# Tuning an antibody against small, acid-soluble spore protein I

The target is small, acid-soluble spore protein I from Paenibacillaceae, possibly just one domain of it. The site is mostly helical, with some loop residues, and mixes hydrophobic, acidic and basic side chains.

Target sequence: MNLNLRQAIVQRVTDKTDEEIFEIIADSVDGEERVLPGLGVLFEIIWKNSGSDVQNQLVTTLREHLA

The binder is an antibody Fv, made of heavy and light variable domains.

Starting design: VH: QVQLVQSGAEVKKPGSSVKVSCKASGGTSSNYKLGWVRQAPGQGLEWVGSVKSANGETNYARKFQGRVTITADKSSNIAYMELTSLRFEDTAVYYCARAQYVFEDEEDPLGRLYMAVWGQGTTVTVSS VL: QSALTQPPSASGSPGQSVTISCTGTYNDDGSLVLISWYQQHAGKVPKLMIFEVSKRASGVPDRFSGSKSGNTASLTVSGLQAEDEADYYCSSRIVRERIDVFGGGTKLTVL

A model of the two together, with the target as the first chain:
């Protein structure tokens, strides 16, 4: 099966509960570099489907934790 | 293949501390999560806690909170579990176990973690 | 007490199927997230058999299968063989606490 990255991520999480998705993300955080693009796709989905208030909160959180 | 080799058996008195080591050999430098699981004589498996090698983040079972410290030394590939204020009930075999990502196929961008590699166990006996 | 309840024992004859249950007592759907199953022969270290509810670890025969329905996960061993006699533990993550738990274990006897 030859899926592009975005398709693979959507396929992986489509039928998962919120709790399952939470754990998938948590397992990927601080993990191997191979899983970072997958996290990027999840962030992209969240960003594209969020309002400006949430987008601004995400940027603020990121800015406050940059070294 | 990664192999986990633990330190030797320990005999300790109540109230003292024990520090068990777990060395990875044949492994890579990638980030990992290491868990500690114990098994008292004739009893089942009990999760103690874990550490992420990337940043030293730990999670401990409530029962051990305040008595256990788990660390990972990235440079030596050695992890440690220290348990203080030992009680007779702490007599057990202590295992380290390394979580590994498994990917569904070559294109899977998000692996799943499971404890696939176990050390041989370290017997800790607490007696007077 | 464990947040995951298993029967203390199970048994079957060679060639039969045996199912071992694992029921969450935490009353939280997250308690059965990323269910895994471990096999431990007497005097040996545990071996991962099933991860993510139903996926077999490398080298595990397909006669071992996992499933979940509601708040109960199940390990089924079909075509039971003498070497399947062991203790079996389920394990899950408690999402709110970011910790793992084991069930109390089930001693499988092959008659």
């Amino acid at each position: 099966m030859n899926l592009n990255l975005r398709q693979a991520i959507v396929q992986r999480v489509t039928d998962k509960t919120d709790e399952e998705i939470f754990e998938i993300i948590a397992d990927s955080v601080d993990g191997e570099e191979r899983v970072l693009p997958g996290l990027g796709v999840l962030f992209e989905i969240i960003w594209k489907n969020s309002g400006s208030d949430v987008q601004n909160q995400l940027v603020t959180t990121l800015r406050e934790h940059l070294a | 293949q990664v192999q986990l080799v633990q330190s030797g058996a320990e005999v300790k008195k109540p109230g003292s501390s024990v520090k068990v080591s777990c060395k990875a050999s044949g492994g890579t430098s990638s980030n990992y999560k290491l868990g500690w699981v114990r098994q008292a004589p004739g009893q089942g498996l009990e999760w103690v806690g874990s550490v992420k090698s990337a940043n030293g983040e730990t999670n401990y079972a409530r029962k051990f909170q305040g008595r256990v410290t788990i660390t990972a030394d990235k440079s030596s590939n050695i992890a440690y579990m220290e348990l203080t204020s030992l009680r007779f009930e702490d007599t057990a075999v202590y295992y380290c176990a390394r979580a590994q990502y498994v990917f569904e196929d070559e294109e899977d961008p998000l692996g799943r973690l499971y404890m696939a590699v176990w050390g041989q166990g370290t017997t800790v006996t607490v007696s007077s | 007490q464990s947040a995951l309840t298993q029967p203390p024992s199970a048994s079957g004859s060679p060639g039969q199927s045996v199912t071992i249950s694992c029921t969450g007592t935490y009353n939280d759907d997250g308690s059965l997230v990323l269910i895994s199953w471990y096999q431990q022969h007497a005097g040996k270290v545990p071996k991962l058999m099933i991860f993510e509810v139903s996926k077999r670890a490398s080298g595990v025969p397909d006669r071992f299968s996992g499933s979940k329905s509601g708040n109960t996960a199940s390990l089924t061993v079909s075509g039971l063989q003498a070497e399947d006699e062991a203790d079996y533990y389920c394990s899950s993550r408690i999402v709110r606490e970011r910790i793992d738990v084991f069930g109390g274990g089930t001693k499988l006897t092959v008659l």

All structures and binding effects described here are computed, and none is measured. Numbering runs sequentially along each chain, without an antibody numbering scheme. Each candidate is built from the best design so far, the incumbent, and compared with it.

## 1. Heavy S30K

Heavy Ser30, in CDR-H1, becomes a long, positive lysine. The starting design has no reliable placement on the target, so the serine has no assignable partners. Predicted binding strength for the S30K variant seems about level with the incumbent. The placement stays uncertain, and the change is dropped.

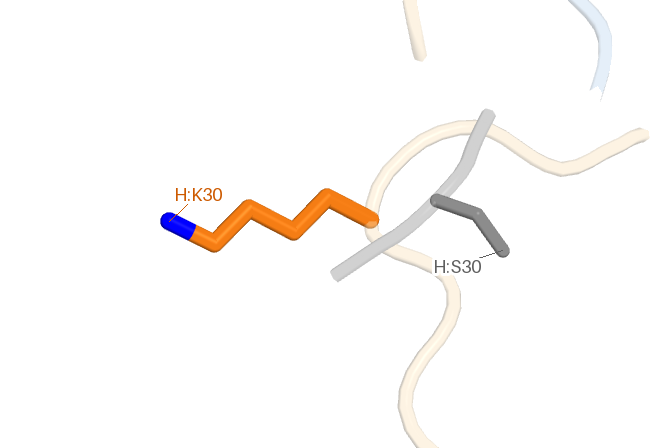
Heavy S30K, with the old binder overlaid on the new pose, shows the old side chain in gray and the new in orange, while target residues, blue in these close-ups, are too distant to appear. Dashes in these pictures mark polar contacts in a single prediction; only those that persist from model to model count as bonds in the text.

## 2. Light R93K

Light Arg93, in CDR-L3, also has no assignable contacts, and lysine keeps its charge in a smaller end group. The R93K variant shows essentially unchanged predicted binding. This conservative swap leaves the pose unresolved, and arginine stays.

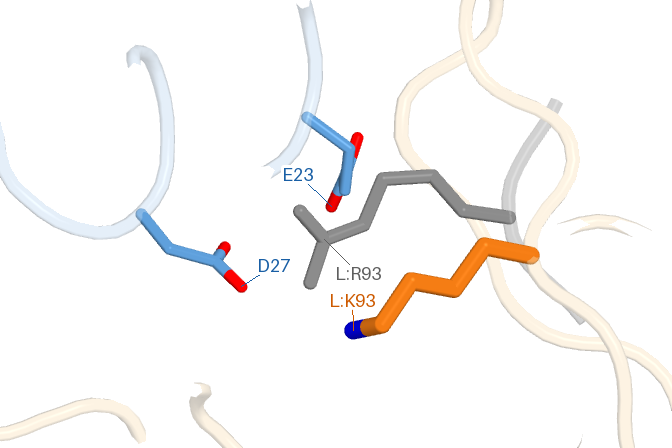
Light R93K is shown with target Glu23 and Asp27.

## 3. Heavy L113Y

Heavy Leu113, in CDR-H3, becomes a larger, aromatic tyrosine, with its original partners unknown. One would expect the L113Y variant to bind about as tightly as the incumbent. It is not kept, though a tie between uncertain poses says little about what a position tolerates.

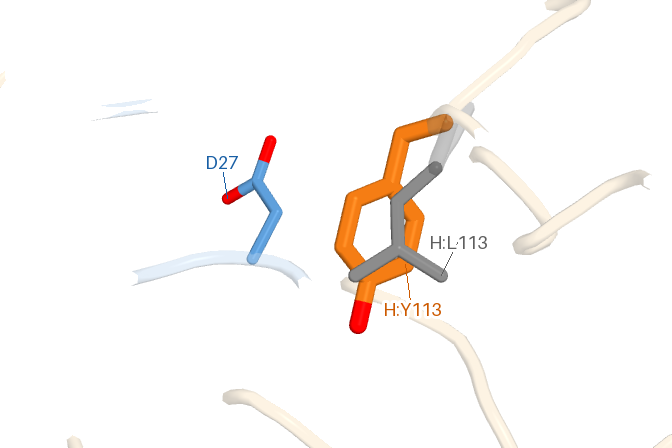
Heavy L113Y is shown with target Asp27.

## 4. Heavy N31S

Heavy Asn31, in CDR-H1, has no established contacts and shortens to serine. Given N31S, the model would expect binding that is practically unaltered. Trading one polar group for another does not settle the complex, so asparagine remains.

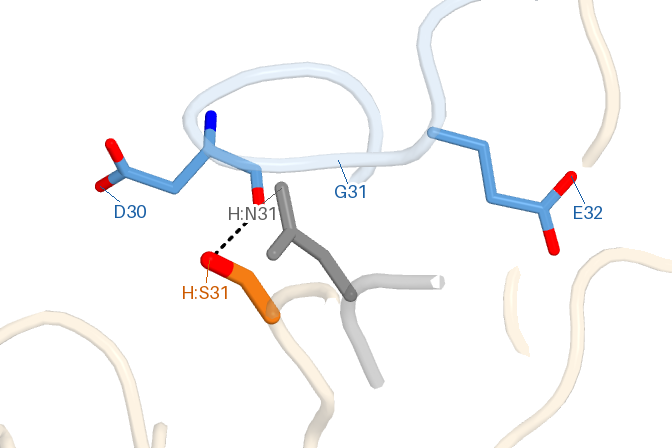
Heavy N31S is shown with target Asp30, Gly31 and Glu32.

## 5. Light V33P

Light Val33, in CDR-L1, becomes proline, which restricts the backbone. What the valine touches is unclear at this stage. Computed binding strength for the V33P variant seems much the same as the incumbent's. No dependable pose emerges, and the change is set aside.

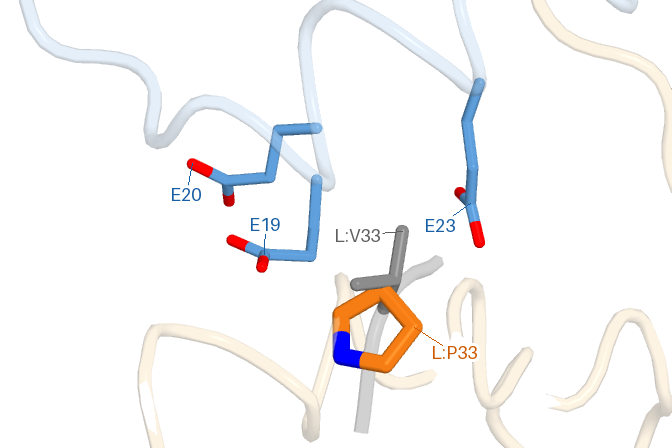
Light V33P is shown with target Glu19, Glu20 and Glu23.

## 6. Light G30E

Light Gly30, a flexible CDR-L1 residue with no known partners, becomes a negative glutamate. The G30E variant shows better predicted binding and becomes the incumbent.

The binder now has a pose whose contacts can be read, yet light Glu30 makes no lasting contact with the target. Replacing glycine may steady the loop, but the contacts do not explain the gain.

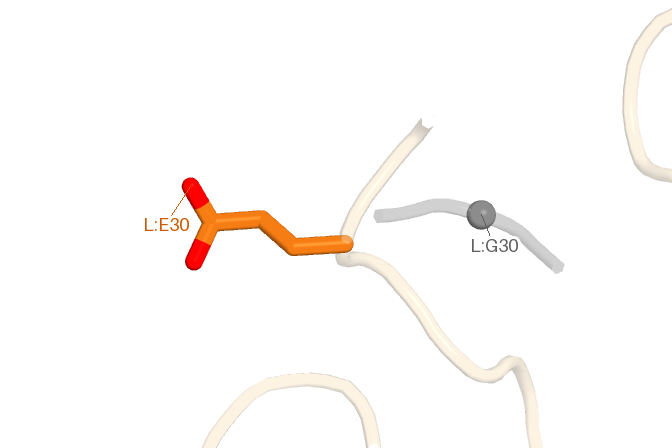
Light G30E is shown with the old binder overlaid on the new pose and no target residue near enough to draw.

## 7. Heavy L110F

Heavy Leu110, in CDR-H3, rests against target Ile9, Ile24 and Gly38, and becomes phenylalanine. One would expect the L110F variant to bind more weakly than the incumbent. The pose turns unreliable again. Both side chains are hydrophobic, so a rigid ring probably fits this patch less well than leucine, which stays.

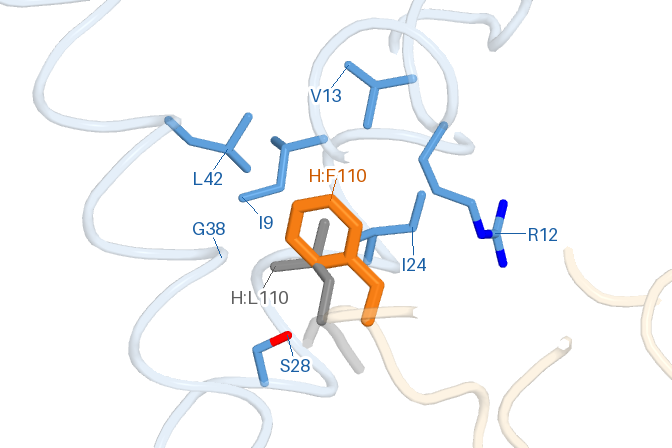
Heavy L110F is shown with target Ile9, Arg12, Val13, Ile24, Ser28, Gly38 and Leu42.

## 8. Heavy L113Y

The tyrosine change returns on the current incumbent, where heavy Leu113 lies against target Asp27. Given L113Y, the model would now expect diminished binding. The variant has no trustworthy placement, perhaps because the ring is too bulky here, and it is discarded. The earlier tie may simply reflect having no settled pose to lose.

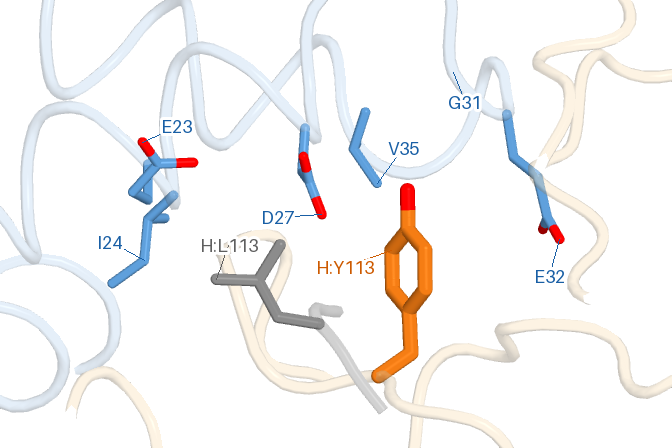
Heavy L113Y, overlaid on the earlier design's pose, is shown with target Glu23, Ile24, Asp27, Gly31, Glu32 and Val35.

## 9. Heavy Y101L

Heavy Tyr101, in CDR-H3, contacts target Glu32 and Val35, and becomes leucine. Predicted binding strength for the Y101L variant seems lower than for the incumbent, and the pose becomes uncertain. Leucine lacks the flat ring and hydroxyl that plausibly suit this partly polar surface. Tyrosine is retained.

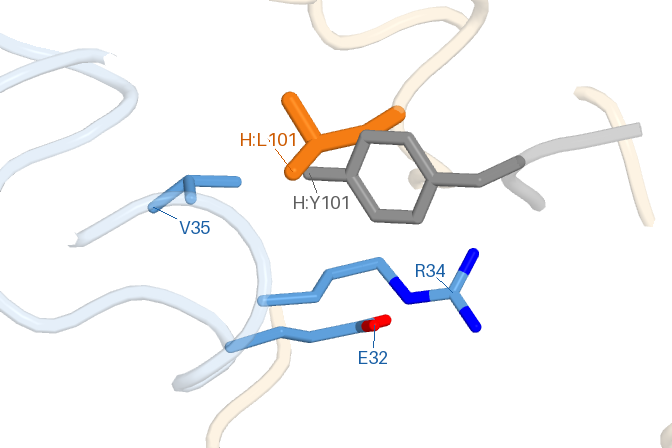
Heavy Y101L, overlaid on the earlier design's pose, is shown with target Glu32, Arg34 and Val35.

## 10. Heavy R98A

Heavy Arg98, at the base of CDR-H3, has no persistent target contact and is cut back to alanine. The R98A variant shows poorer predicted binding and loses its defined pose. Target contacts cannot account for this, although an arginine here may support the loop's shape. It stays.

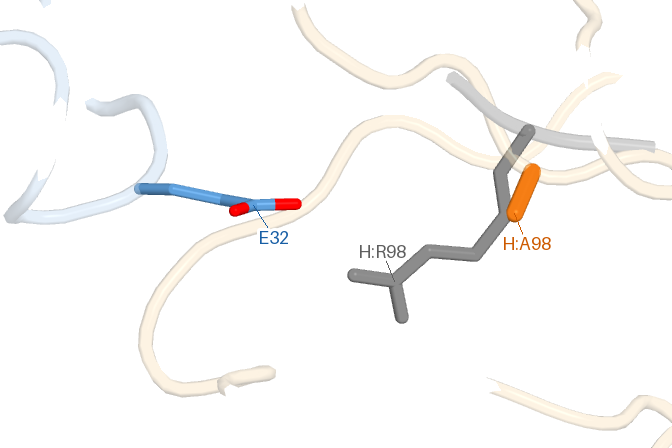
Heavy R98A, overlaid on the earlier design's pose, is shown with target Glu32.

## 11. Heavy P109Y

Heavy Pro109, in CDR-H3, sits against target Leu5 and Ile9, and becomes tyrosine. One would expect the P109Y variant to bind more tightly than the incumbent, which it replaces.

Heavy Tyr109 keeps target Leu5, gives up Ile9, and reaches Arg34 and Pro37. Meanwhile, heavy Glu104 and Asp105 form salt bridges with target Arg12, and heavy Asp108 settles against it. The ring likely covers more surface, while removing proline may free the loop to bring its acidic residues to that arginine.

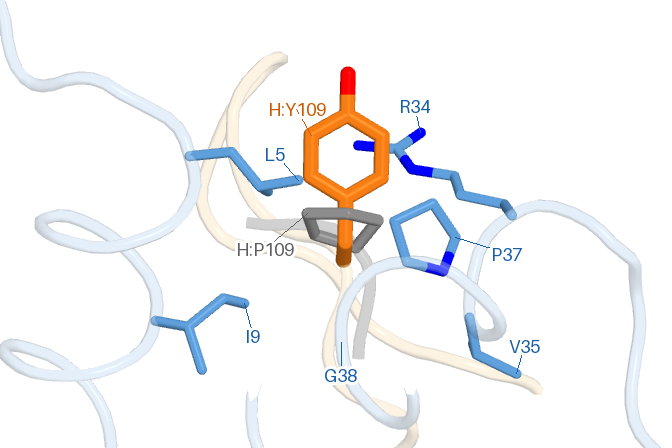
Heavy P109Y is shown with target Leu5, Ile9, Arg34, Val35, Pro37 and Gly38.

## 12. Light L34K

Light Leu34, in CDR-L1, touches target Glu20 and shares a backbone hydrogen bond with it. It becomes lysine. Given L34K, the model would expect greatly improved binding, and this candidate becomes the incumbent.

Light Lys34 lies along target Glu23 and forms a salt bridge with Asp27. A positive charge probably suits this acidic helix face much better than leucine does. Elsewhere, heavy Glu107 gains a backbone hydrogen bond to target Arg12, and heavy Tyr109 takes over target Ile9 from heavy Leu110. Light Arg93 loses its own bridge to target Asp27, and light Glu52 stops packing against target Lys16, so the gain may reflect the whole rearrangement.

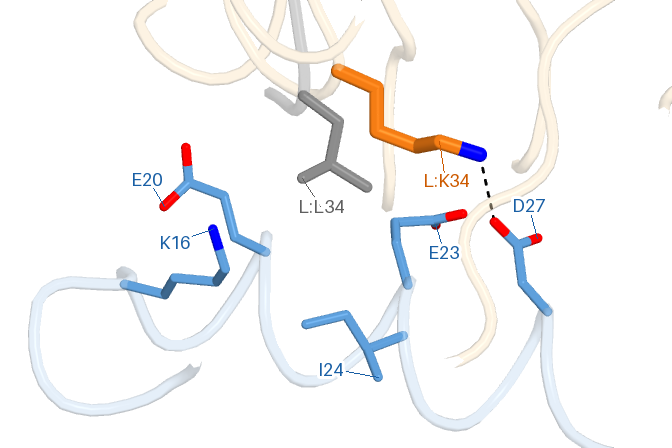
Light L34K is shown with target Lys16, Glu20, Glu23, Ile24 and Asp27.

## 13. Heavy L110Y

Heavy Leu110, now nestled against target Arg12, Ile24 and Gly38, becomes tyrosine. Computed binding strength for the L110Y variant seems lower than for the incumbent, so leucine stays.

The tyrosine keeps those partners, adds target Ile9, Val13 and Leu42, and hydrogen-bonds to the Ile9 backbone. However, heavy Arg112 leaves target Ile24 and comes near target Arg12, a like charge. As with phenylalanine, the ring may be too large to fit without disturbing the loop. More contact need not mean a better design.

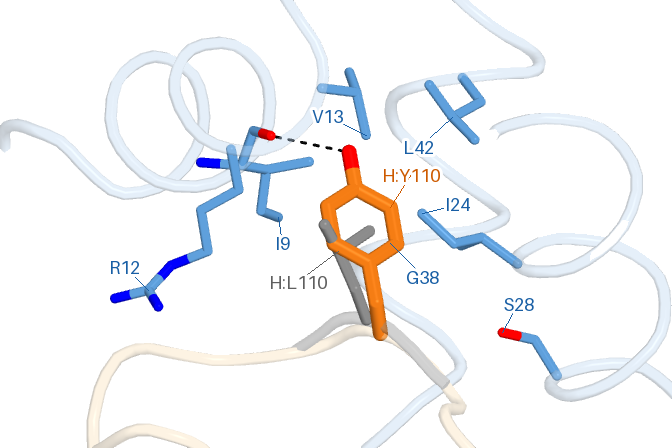
Heavy L110Y is shown with target Ile9, Arg12, Val13, Ile24, Ser28, Gly38 and Leu42.

## 14. Heavy L113V

Heavy Leu113 rests on target Asp27 and shares a backbone hydrogen bond with it. It shortens to valine. The L113V variant shows much poorer predicted binding and is discarded.

Valine preserves both interactions, but heavy Asp105, Glu107 and Asp108 lose their hold on target Arg12. New contacts from heavy Tyr101, Glu106 and Leu110, to target Glu32, Arg34 and Ile9 respectively, apparently do not compensate. Since larger and smaller replacements both do worse here, leucine's particular shape may help position CDR-H3.

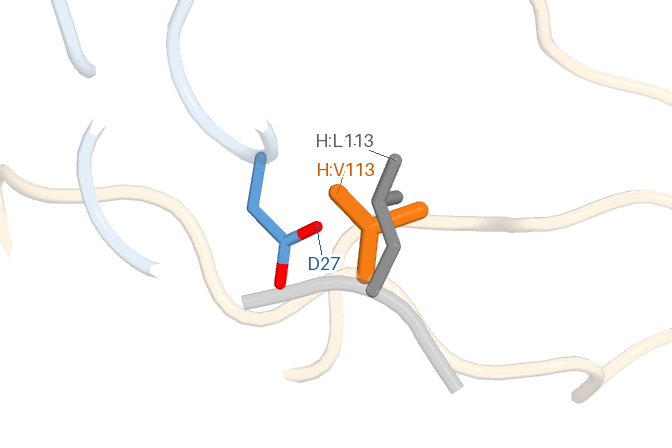
Heavy L113V is shown with target Asp27.

## 15. Light S31I

Light Ser31, in CDR-L1, makes no sustained target contact and becomes a hydrophobic isoleucine. One would expect the S31I variant to bind about as tightly as the incumbent. Isoleucine finds no steady partner either, which probably explains the tie, and serine remains.

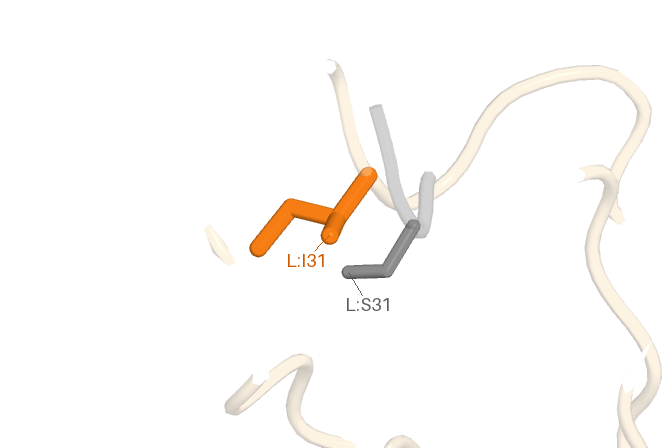
Light S31I is shown with no target residue close enough to draw.

## 16. Heavy Y101P

Heavy Tyr101 now spans target Asp27, Gly31, Glu32 and Val35, and hydrogen-bonds to the Asp27 backbone. It becomes proline. Given Y101P, the model would expect sharply diminished binding, so tyrosine stays.

Proline only grazes target Glu32, and heavy Asp105, Glu107 and Asp108 again release target Arg12. Heavy Leu110 gains contacts with target Ile9 and Arg12, and heavy Asn31 packs against target Asp30, seemingly to little avail. Together with the leucine result, this suggests that tyrosine both covers the surface and anchors the loop.

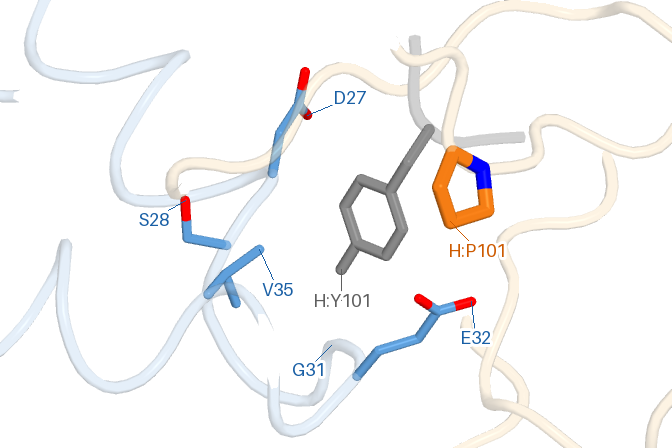
Heavy Y101P is shown with target Asp27, Ser28, Gly31, Glu32 and Val35.

## The resulting design

The best design is candidate 12, carrying heavy P109Y and light G30E/L34K. Its predicted binding is far better than the start's, though the modelled interface is only moderately confident.

Final design: VH: QVQLVQSGAEVKKPGSSVKVSCKASGGTSSNYKLGWVRQAPGQGLEWVGSVKSANGETNYARKFQGRVTITADKSSNIAYMELTSLRFEDTAVYYCARAQYVFEDEEDYLGRLYMAVWGQGTTVTVSS VL: QSALTQPPSASGSPGQSVTISCTGTYNDDESLVKISWYQQHAGKVPKLMIFEVSKRASGVPDRFSGSKSGNTASLTVSGLQAEDEADYYCSSRIVRERIDVFGGGTKLTVL

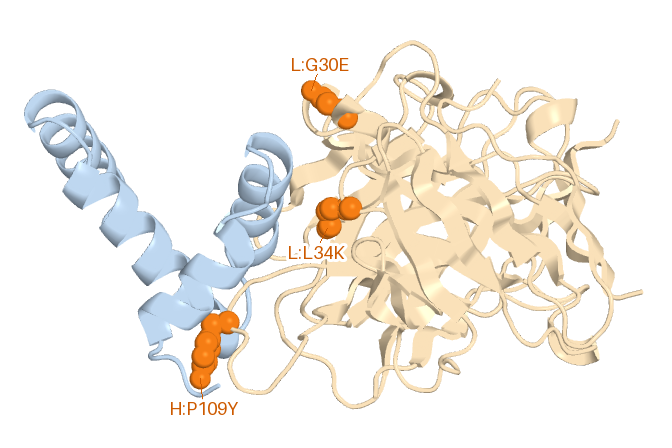
The final complex shows the target in pale blue, the binder in pale orange and the side chains that differ from the start as orange spheres.

## What this target wants

The predictions favor an interface led by CDR-H3. Tyrosine suits heavy 101, over target Asp27, Gly31, Glu32 and Val35, and heavy 109, against target Leu5, Ile9, Arg34 and Pro37. Leucine is preferred at heavy 110, beside target Ile24 and Gly38, and at heavy 113, on target Asp27. Heavy Asp105, Glu107 and Asp108 engage target Arg12, and both large setbacks coincide with losing that grip.

On the light chain, the predictions favor positive charge facing the acidic helix, above all Lys34 at target Asp27. The modelled complex also pairs light Arg93 with target Glu23, light framework Lys68 with target Glu20, and light Glu52 with target Lys16. Light Glu30 is favored over glycine for unclear reasons, despite ending up near the like-charged target Glu19.

The predictions argue against aromatic rings at heavy 110 or 113, valine at heavy 113, and leucine or proline at heavy 101. They also disfavor trimming heavy Arg98 to alanine, even though it makes no steady contact with the target.